How does a small protein grip a surface that is part greasy and part charged? This site offers the edge of a beta strand, a hydrophobic patch built around proline and tyrosine, and a rim of acidic side chains. The target is the laminin G-like domain of the cadherin EGF LAG seven-pass G-type receptor fmi-1, from Caenorhabditis elegans.

Target sequence: RGHSLFEEESFVLYQPSQVSVPFEVSFEFRTSRADMQVFALEFTQRSVHYNLEVDDGTLKYNIGDSEVELPAPEVTSKHWMNVVIKFEADSVATSINGIYSAEAKASISDMNLESLYFGIAPGTGHPSRFEGCIRNVLVDGRSISVKKKGKTRAGC

Starting binder, a 92-residue minibinder: MKKVEIEVLESKEGKYVFRVGGMIFEFKDGKVHARHDKKKKKKKESKKERKLYRRVLRLLIKYLVENPNNIDLDEIIEKIEEKEPIEIELIQ

Predicted complex (target, then binder):
């Protein structure tokens, strides 16, 4: 089911329990906005976090001090983009639509998943500028419960 | 006219590896994988240079993925140069 983040205060927060590296997060999104926050993930150890954003029409992600651009064209096309993120002890790989991928080094062995964020930056409590739709959020292939959300609309 | 350099690190049947703007892109089996170039020092790019590289890369990757079994780099470069007021230099 789709969740649409149409308004400034729209966000979704998930807090799964007892998930440790290595694990996989997947979701789908679509947007026409060239600059926005898409997704963030925090570990309980808080020494590093993952951040995915659109920057001038290009997807990029950060993990710690590493910043990597994803080679996916047409990010703002309003077509559904399938995102798969694999968190491993020494790296974080992000793939789009099973075709475009990038890899960044990271030192995250045995870290525990704390929170997933859509439409909100970690630790701020303020919604990001996300505009578009998100659906099918999974951790290790399983749906997870929403912990907190702001304004969202069904009907993407 | 603006210039964009694309270094071809590998070019063989079914596989291409490019270096552009401090990033390495591997094209194989209809898929594209990007990573940082570990052996290059970080290069500071202006926002204008970064935008130009992004536009060129989006077109290059699009054309590679559209015809993964019949790649002609010179033809792809010509198609990009028709769309953008740029000159692309392939470096071996």
């Amino acid at each position: 089911r789709g969740h649409s983040l149409f308004e400034e205060e729209s966000f979704v927060l998930y807090q799964p329990s007892q998930v440790s590296v290595p694990f996989e997060v997947s979701f789908e999104f679509r947007t026409s906005r060239a600059d926005m926050q898409v997704f963030a993930l925090e570990f309980t150890q808080r020494s590093v976090h993952y951040n995915l954003e659109v920057d001038d029409g290009t997807l990029k992600y950060n993990i710690g001090d590493s910043e990597v651009e994803l080679p996916a064209p047409e990010v703002t096309s309003k077509h559904w983009m399938n995102v798969v993120i694999k968190f491993e002890a020494d790296s974080v790989a992000t793939s789009i639509n099973g075709i475009y991928s990038a890899e960044a080094k990271a030192s995250i062995s045995d870290m525990n998943l704390e929170s997933l964020y859509f439409g909100i930056a970690p630790g701020t409590g303020h919604p990001s500028r996300f505009e578009g739709c998100i659906r099918n959020v999974l951790v290790d292939g399983r749906s997870i419960s929403v912990k907190k959300k702001g304004k969202t609309r069904a009907g993407c | 006219m603006k210039k964009v350099e694309i270094e071809v690190l590998e070019s063989k049947e079914g596989k291409y590896v490019f270096r552009v703007g401090g990033m390495i892109f591997e094209f194989k089996d209809g898929k594209v994988h990007a990573r940082h170039d570990k052996k290059k020092k970080k290069k500071k790019e202006s926002k204008k240079e970064r935008k130009l590289y992004r536009r060129v890369l989006r077109l290059l990757i699009k054309y590679l993925v559209e015809n993964p079994n019949n790649i002609d780099l010179d033809e792809i470069i010509e198609k990009i140069e028709e769309k953008e007021p740029i000159e692309i230099e392939l470096i071996q």

All structures and outcomes here come from computer prediction, not measurement. The binder meets the target mainly through its fourth strand and first helix. Each candidate carries edits to the template, the best design so far.

Problem: What happens when the binder's helix residue Val65 changes to Ser?

Solution: The edit is predicted to impair binding. Valine rests against target Ile99 and Tyr100, while serine makes no lasting contact, probably being too small and polar for this patch. Binder Lys62 also loses its salt bridge to target Glu74.

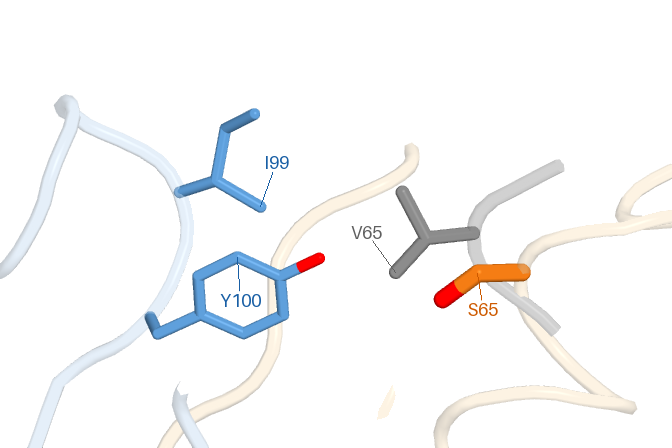
Val65 to Ser near target Ile99 and Tyr100, with the old side chain gray, the new one orange and target residues blue. In every panel, a dashed line is a polar contact in that particular model; the text goes by what most predictions agree on, which may be fewer bonds.

Problem: How do Val32 to Tyr and His36 to Asn, both on the fourth strand, fare?

Solution: They are expected to reduce affinity sharply. Both positions keep their contacts, including the backbone hydrogen bonds from position 32 to target Ile99 and Ser101. Binder Phe25 and Lys31 lose theirs, but the contacts hardly explain so large a drop.

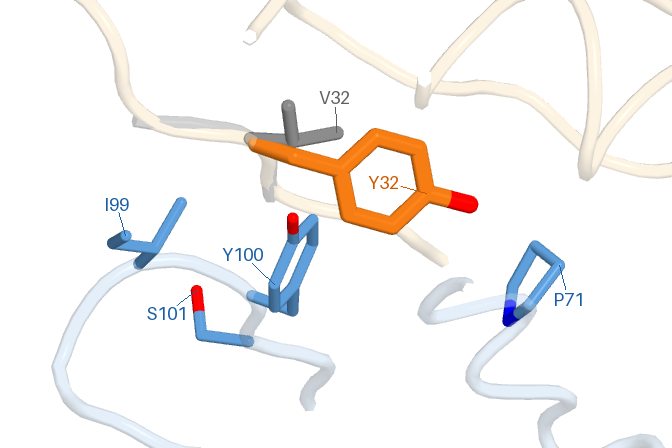
Val32 to Tyr beside target Pro71, Ile99, Tyr100 and Ser101.

Problem: What does Arg54 to Asn do in the helix?

Solution: The calculation favors it, and it becomes the template. Arginine forms salt bridges with target Asp55 and Glu69 but sits near the like-charged target Lys60. Asparagine avoids that repulsion and hydrogen-bonds to Glu69, while binder Arg50 and Arg55 gain salt bridges to target Glu69 and Asp56. A compact, neutral residue may let its neighbors settle better.

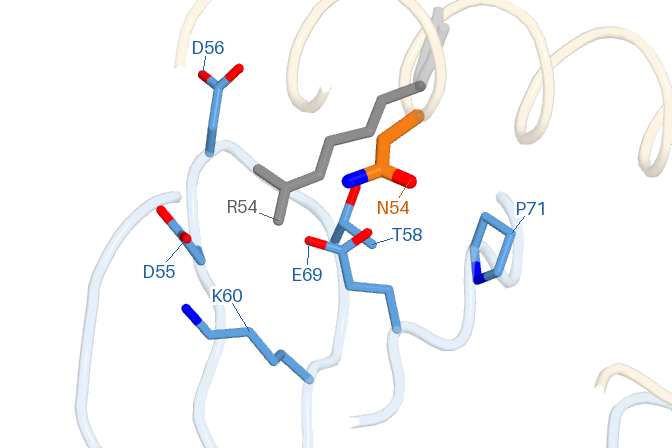
Arg54 to Asn among target Asp55, Thr58, Lys60 and Glu69.

Problem: Further along the helix, what follows from Lys62 to Ala with Val65 to Glu?

Solution: This candidate is predicted to bind much more weakly. Alanine gives up lysine's salt bridge to target Glu74 and its contact with Pro73. Glu65 hydrogen-bonds to target Tyr100 but brings charge to a greasy patch. Either edit could be responsible.

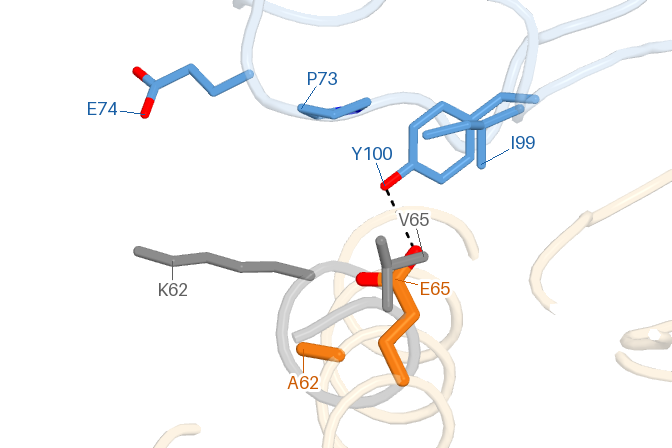
Lys62 to Ala and Val65 to Glu near target Pro73, Glu74, Ile99 and Tyr100.

Problem: What about Ala34 to Leu on the strand, together with Asn54 to Arg?

Solution: The pair is inferior by the score. Leucine reaches target Leu70 and Pro71, and arginine pairs with target Glu69 again, but binder Arg55 loses its salt bridge. Since arginine already fared worse here, leucine need not be the cause.

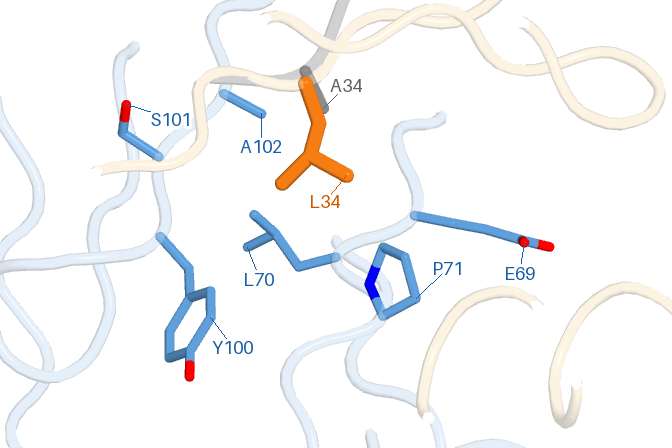
Ala34 to Leu near target Leu70, Pro71 and Tyr100.

Problem: How does the helix respond to Ile61 to Val and Val65 to Leu?

Solution: Predicted affinity is about unchanged, so the template stays. The shorter Val61 lets go of target Pro73 but keeps Pro71 and Tyr100, while the longer Leu65 adds target Ile99. The patch seems to tolerate modest size changes among hydrophobic residues.

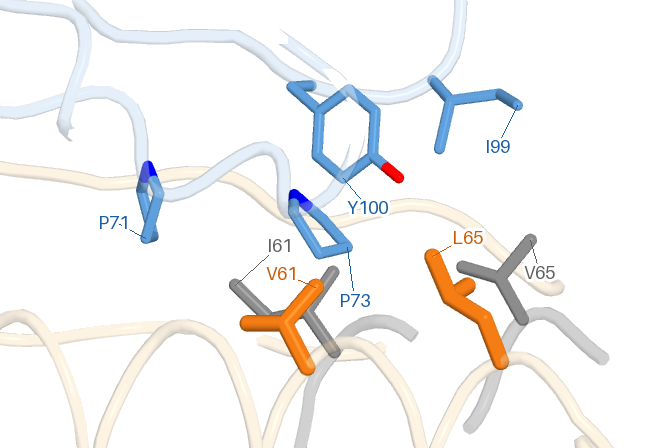
Ile61 to Val and Val65 to Leu against target Pro71, Pro73, Ile99 and Tyr100.

Problem: What is the effect of Arg50 to Leu and Arg58 to Asp, both in the helix?

Solution: The calculation strongly disfavors them. Leu50 only grazes target Glu69, where arginine formed salt bridges to both it and Glu67. Arg58 hydrogen-bonds to target Thr58 and the Asp56 backbone and lies along Gly57, Pro71 and Ala72; aspartate holds none of these. Shedding positive charge beside an acidic surface is a plausible cause.

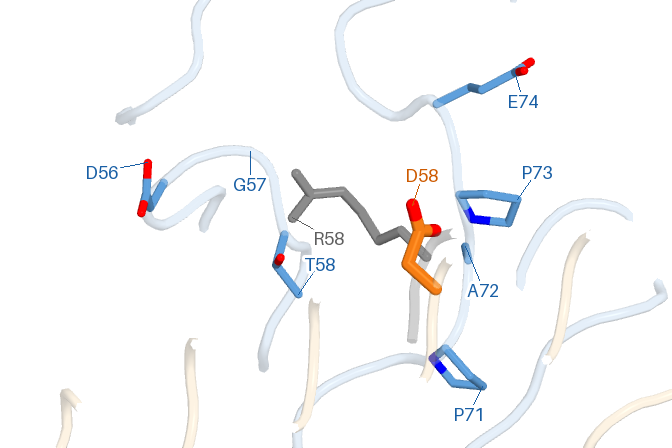
Arg58 to Asp near target Asp56, Gly57, Thr58, Pro71 and Ala72.

Problem: How do the helix edits Leu57 to Gln and Ile61 to Lys turn out?

Solution: They are predicted to impair binding severely, and no reliable complex emerges. In the template both residues cover target Pro71, and Ile61 also meets Pro73 and Tyr100. Polar replacements would probably be costly to bury against those rings.

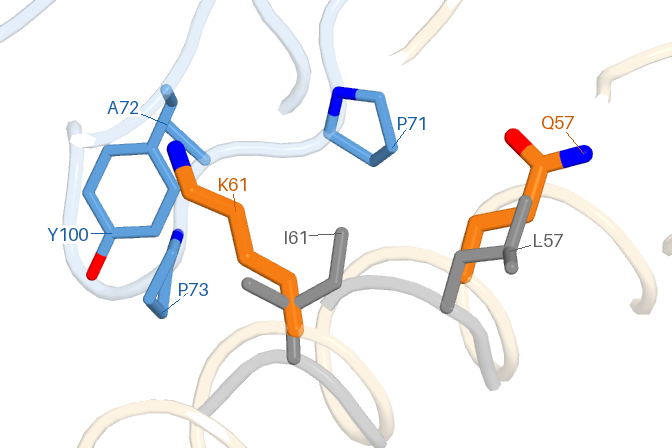
Leu57 to Gln and Ile61 to Lys, overlaid on the template's pose by target Pro71, Pro73 and Tyr100.

Problem: What comes of Asn54 to Tyr?

Solution: Affinity is expected to fall. Tyrosine leans on target Glu69 without asparagine's hydrogen bond or its contact with target Thr58, and binder Arg55, Leu57 and Arg58 each lose an interaction. Like arginine, it may be too bulky here.

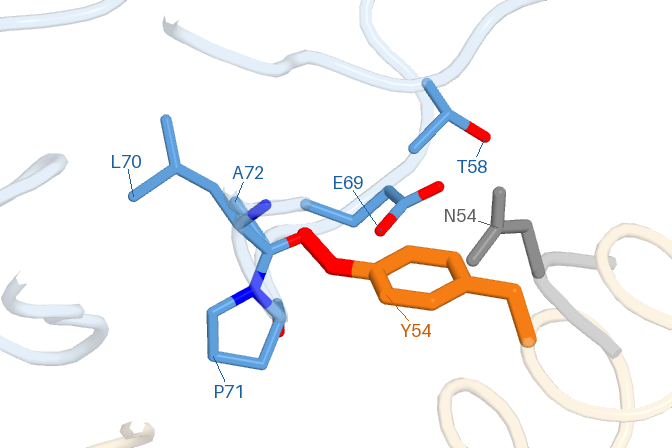
Asn54 to Tyr near target Thr58, Glu69 and Pro71.

Problem: And Arg50 to Phe?

Solution: Weaker binding is predicted. The ring touches target Glu69 but cannot replace the salt bridges to Glu67 and Glu69, and binder Asn54 loses its hydrogen bond too. These carboxylates appear to prefer a polar partner.

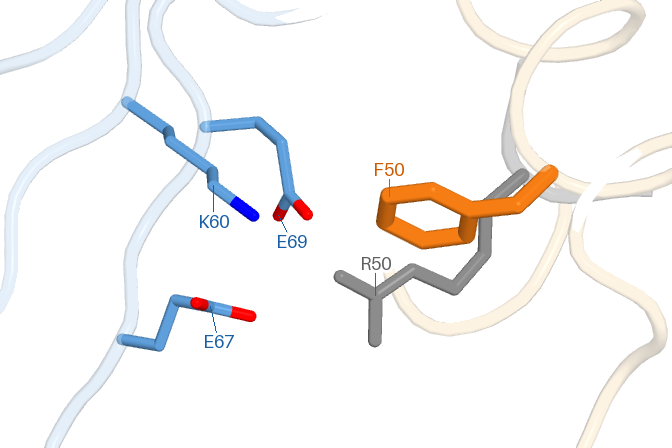
Arg50 to Phe near target Lys60, Glu67 and Glu69.

Problem: What happens when Ala34 to Leu accompanies Arg58 to Tyr?

Solution: The candidate is far inferior by the score, and its placement on the target is uncertain. Losing Arg58's hydrogen bonds and long reach could explain this, though leucine's share cannot be separated out.

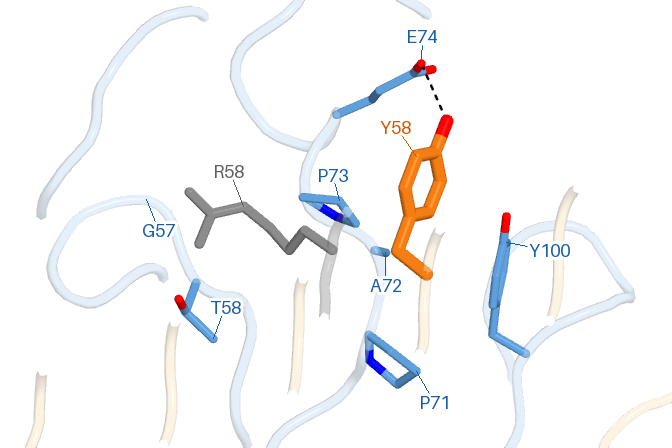
Arg58 to Tyr near target Gly57, Thr58, Pro71 and Ala72.

Problem: How do Lys51 to Glu and Val65 to Asn, at opposite ends of the helix's contact face, perform?

Solution: They are expected to reduce affinity greatly. Glu51 puts negative charge beside target Asp56, where lysine rested, and Asn65 loses valine's contact with target Tyr100. Repulsion and lost hydrophobic contact may both contribute.

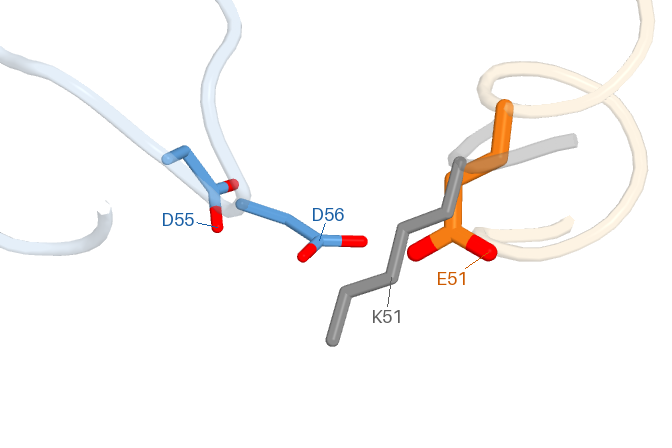
Lys51 to Glu beside target Asp55 and Asp56.

Problem: What about Lys31 to Leu on the strand with Arg55 to Asn in the helix?

Solution: The calculation heavily disfavors this pair. Lysine lies against target Ile99, which leucine only brushes. Asparagine drops the salt bridge to target Asp56; binder Lys51 takes it up, but binder Arg58 loosens its hold on that loop.

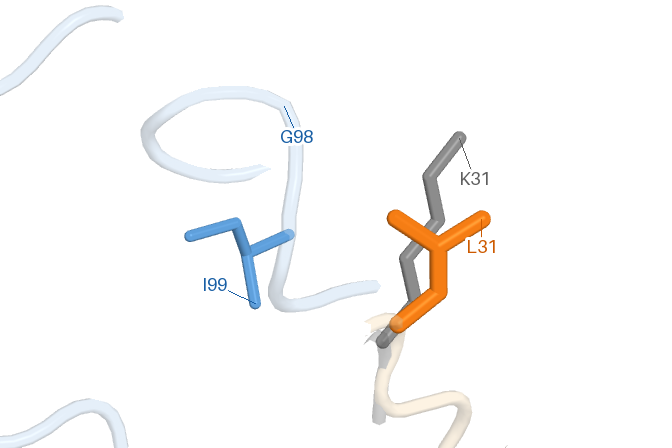
Lys31 to Leu beside target Gly98 and Ile99.

Problem: What do Ala34 to Phe and, on the fifth strand, Glu89 to Ile do?

Solution: Together they are predicted to bind far more tightly, giving a new template. Alanine offers only a backbone hydrogen bond to target Ser101. Phenylalanine keeps it and nestles against target Leu70, Pro71 and Tyr100, while binder Met23 gains contacts with target Glu69 and Pro71. The ring plausibly fills a hydrophobic gap. Position 89 has no stable target contact before or after, but an indirect contribution remains possible.

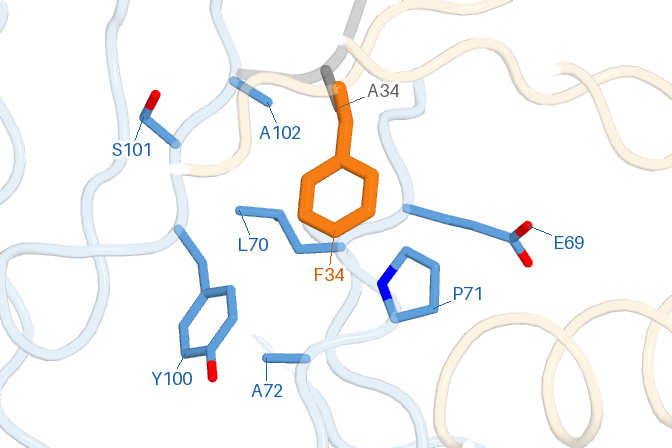
Ala34 to Phe among target Leu70, Pro71 and Tyr100.

Problem: What follows from Ile61 to Glu?

Solution: Binding is predicted to be greatly impaired, with no dependable pose. Isoleucine now sits against target Pro73 and Tyr100, where a carboxylate would probably shed water with little in return.

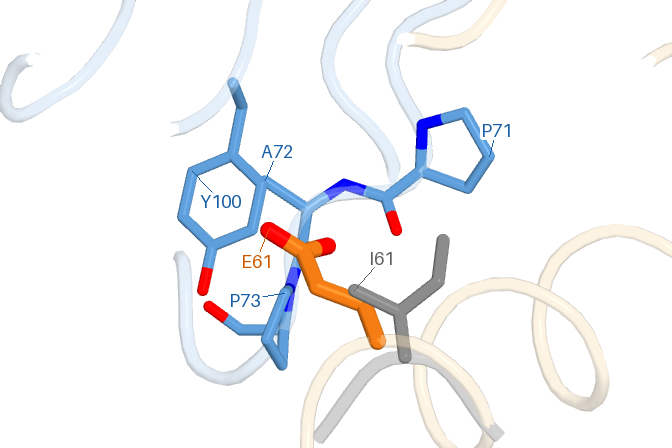
Ile61 to Glu, overlaid on the template's pose by target Pro71, Pro73 and Tyr100.

Problem: How does Arg50 to His compare?

Solution: The calculation finds little difference, and Arg50 stays. Histidine trades the salt bridge to target Glu69 for a hydrogen bond and avoids target Lys60, while binder Asn54 loses its contacts. A polar partner for Glu69 may suffice without a full charge.

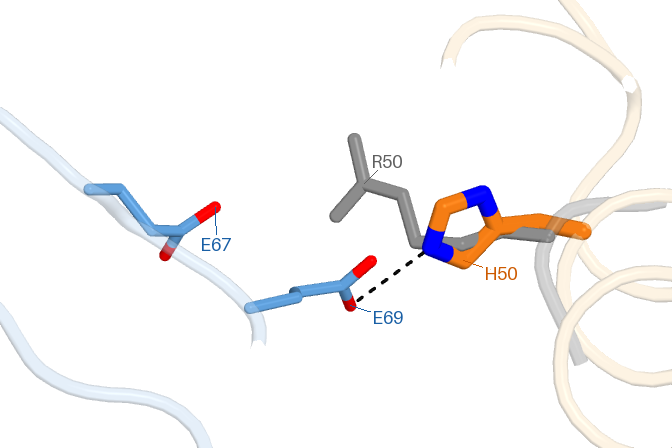
Arg50 to His near target Glu67 and Glu69.

Problem: What happens on the strand with Val32 to Thr and Phe34 to Met?

Solution: This candidate is predicted to bind more weakly. The backbone hydrogen bonds survive, but Thr32 loses contact with target Tyr100. Met34 keeps target Pro71 and gains Ala102, yet gives up Leu70 and Tyr100. Poorer coverage of the hydrophobic patch is a likely reason.

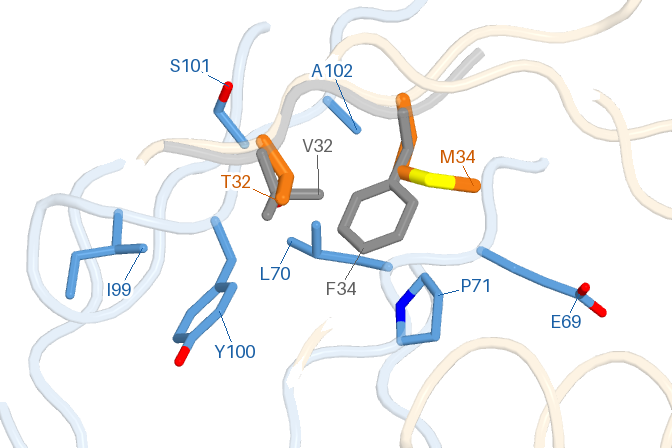
Val32 to Thr and Phe34 to Met near target Leu70, Pro71, Tyr100 and Ser101.

The best design carries Arg54 to Asn, Ala34 to Phe and Glu89 to Ile. It is predicted to bind far more tightly than the start, with a confidently modelled interface.

Final binder: MKKVEIEVLESKEGKYVFRVGGMIFEFKDGKVHFRHDKKKKKKKESKKERKLYNRVLRLLIKYLVENPNNIDLDEIIEKIEEKEPIEIILIQ

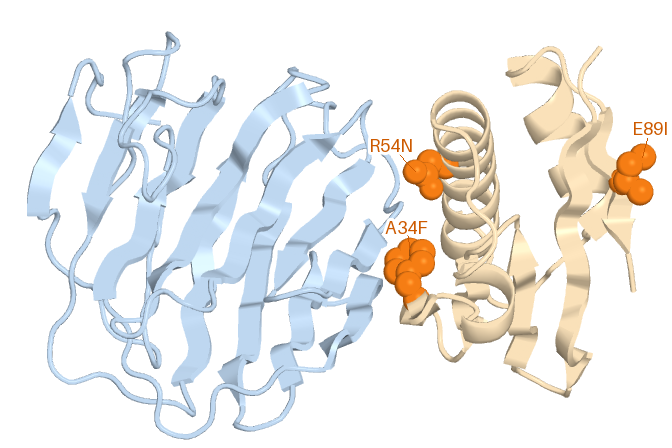
The final complex, with the target pale blue, the binder pale orange and side chains that differ from the start as orange spheres.

The predictions favor a binder that pairs its strand backbone with target Ile99 and Ser101 through positions 32 and 34, and covers target Leu70, Pro71, Pro73 and Tyr100 with hydrophobic side chains. That means valine at 32, phenylalanine at 34, and aliphatic residues at 57, 61 and 65.

Around that core, they favor polar partners for the target's rim: arginine or histidine at 50 and a compact asparagine at 54 for Glu69, basic residues at 51 and 55 near Asp56, arginine at 58 for Thr58 and its neighboring loop, and lysine at 62 for Glu74. Support for several of these choices comes only from paired edits. The changes to avoid are polar or charged residues on the hydrophobic patch, bulk at 54, a nonpolar residue at 50, and acids facing the target's acids.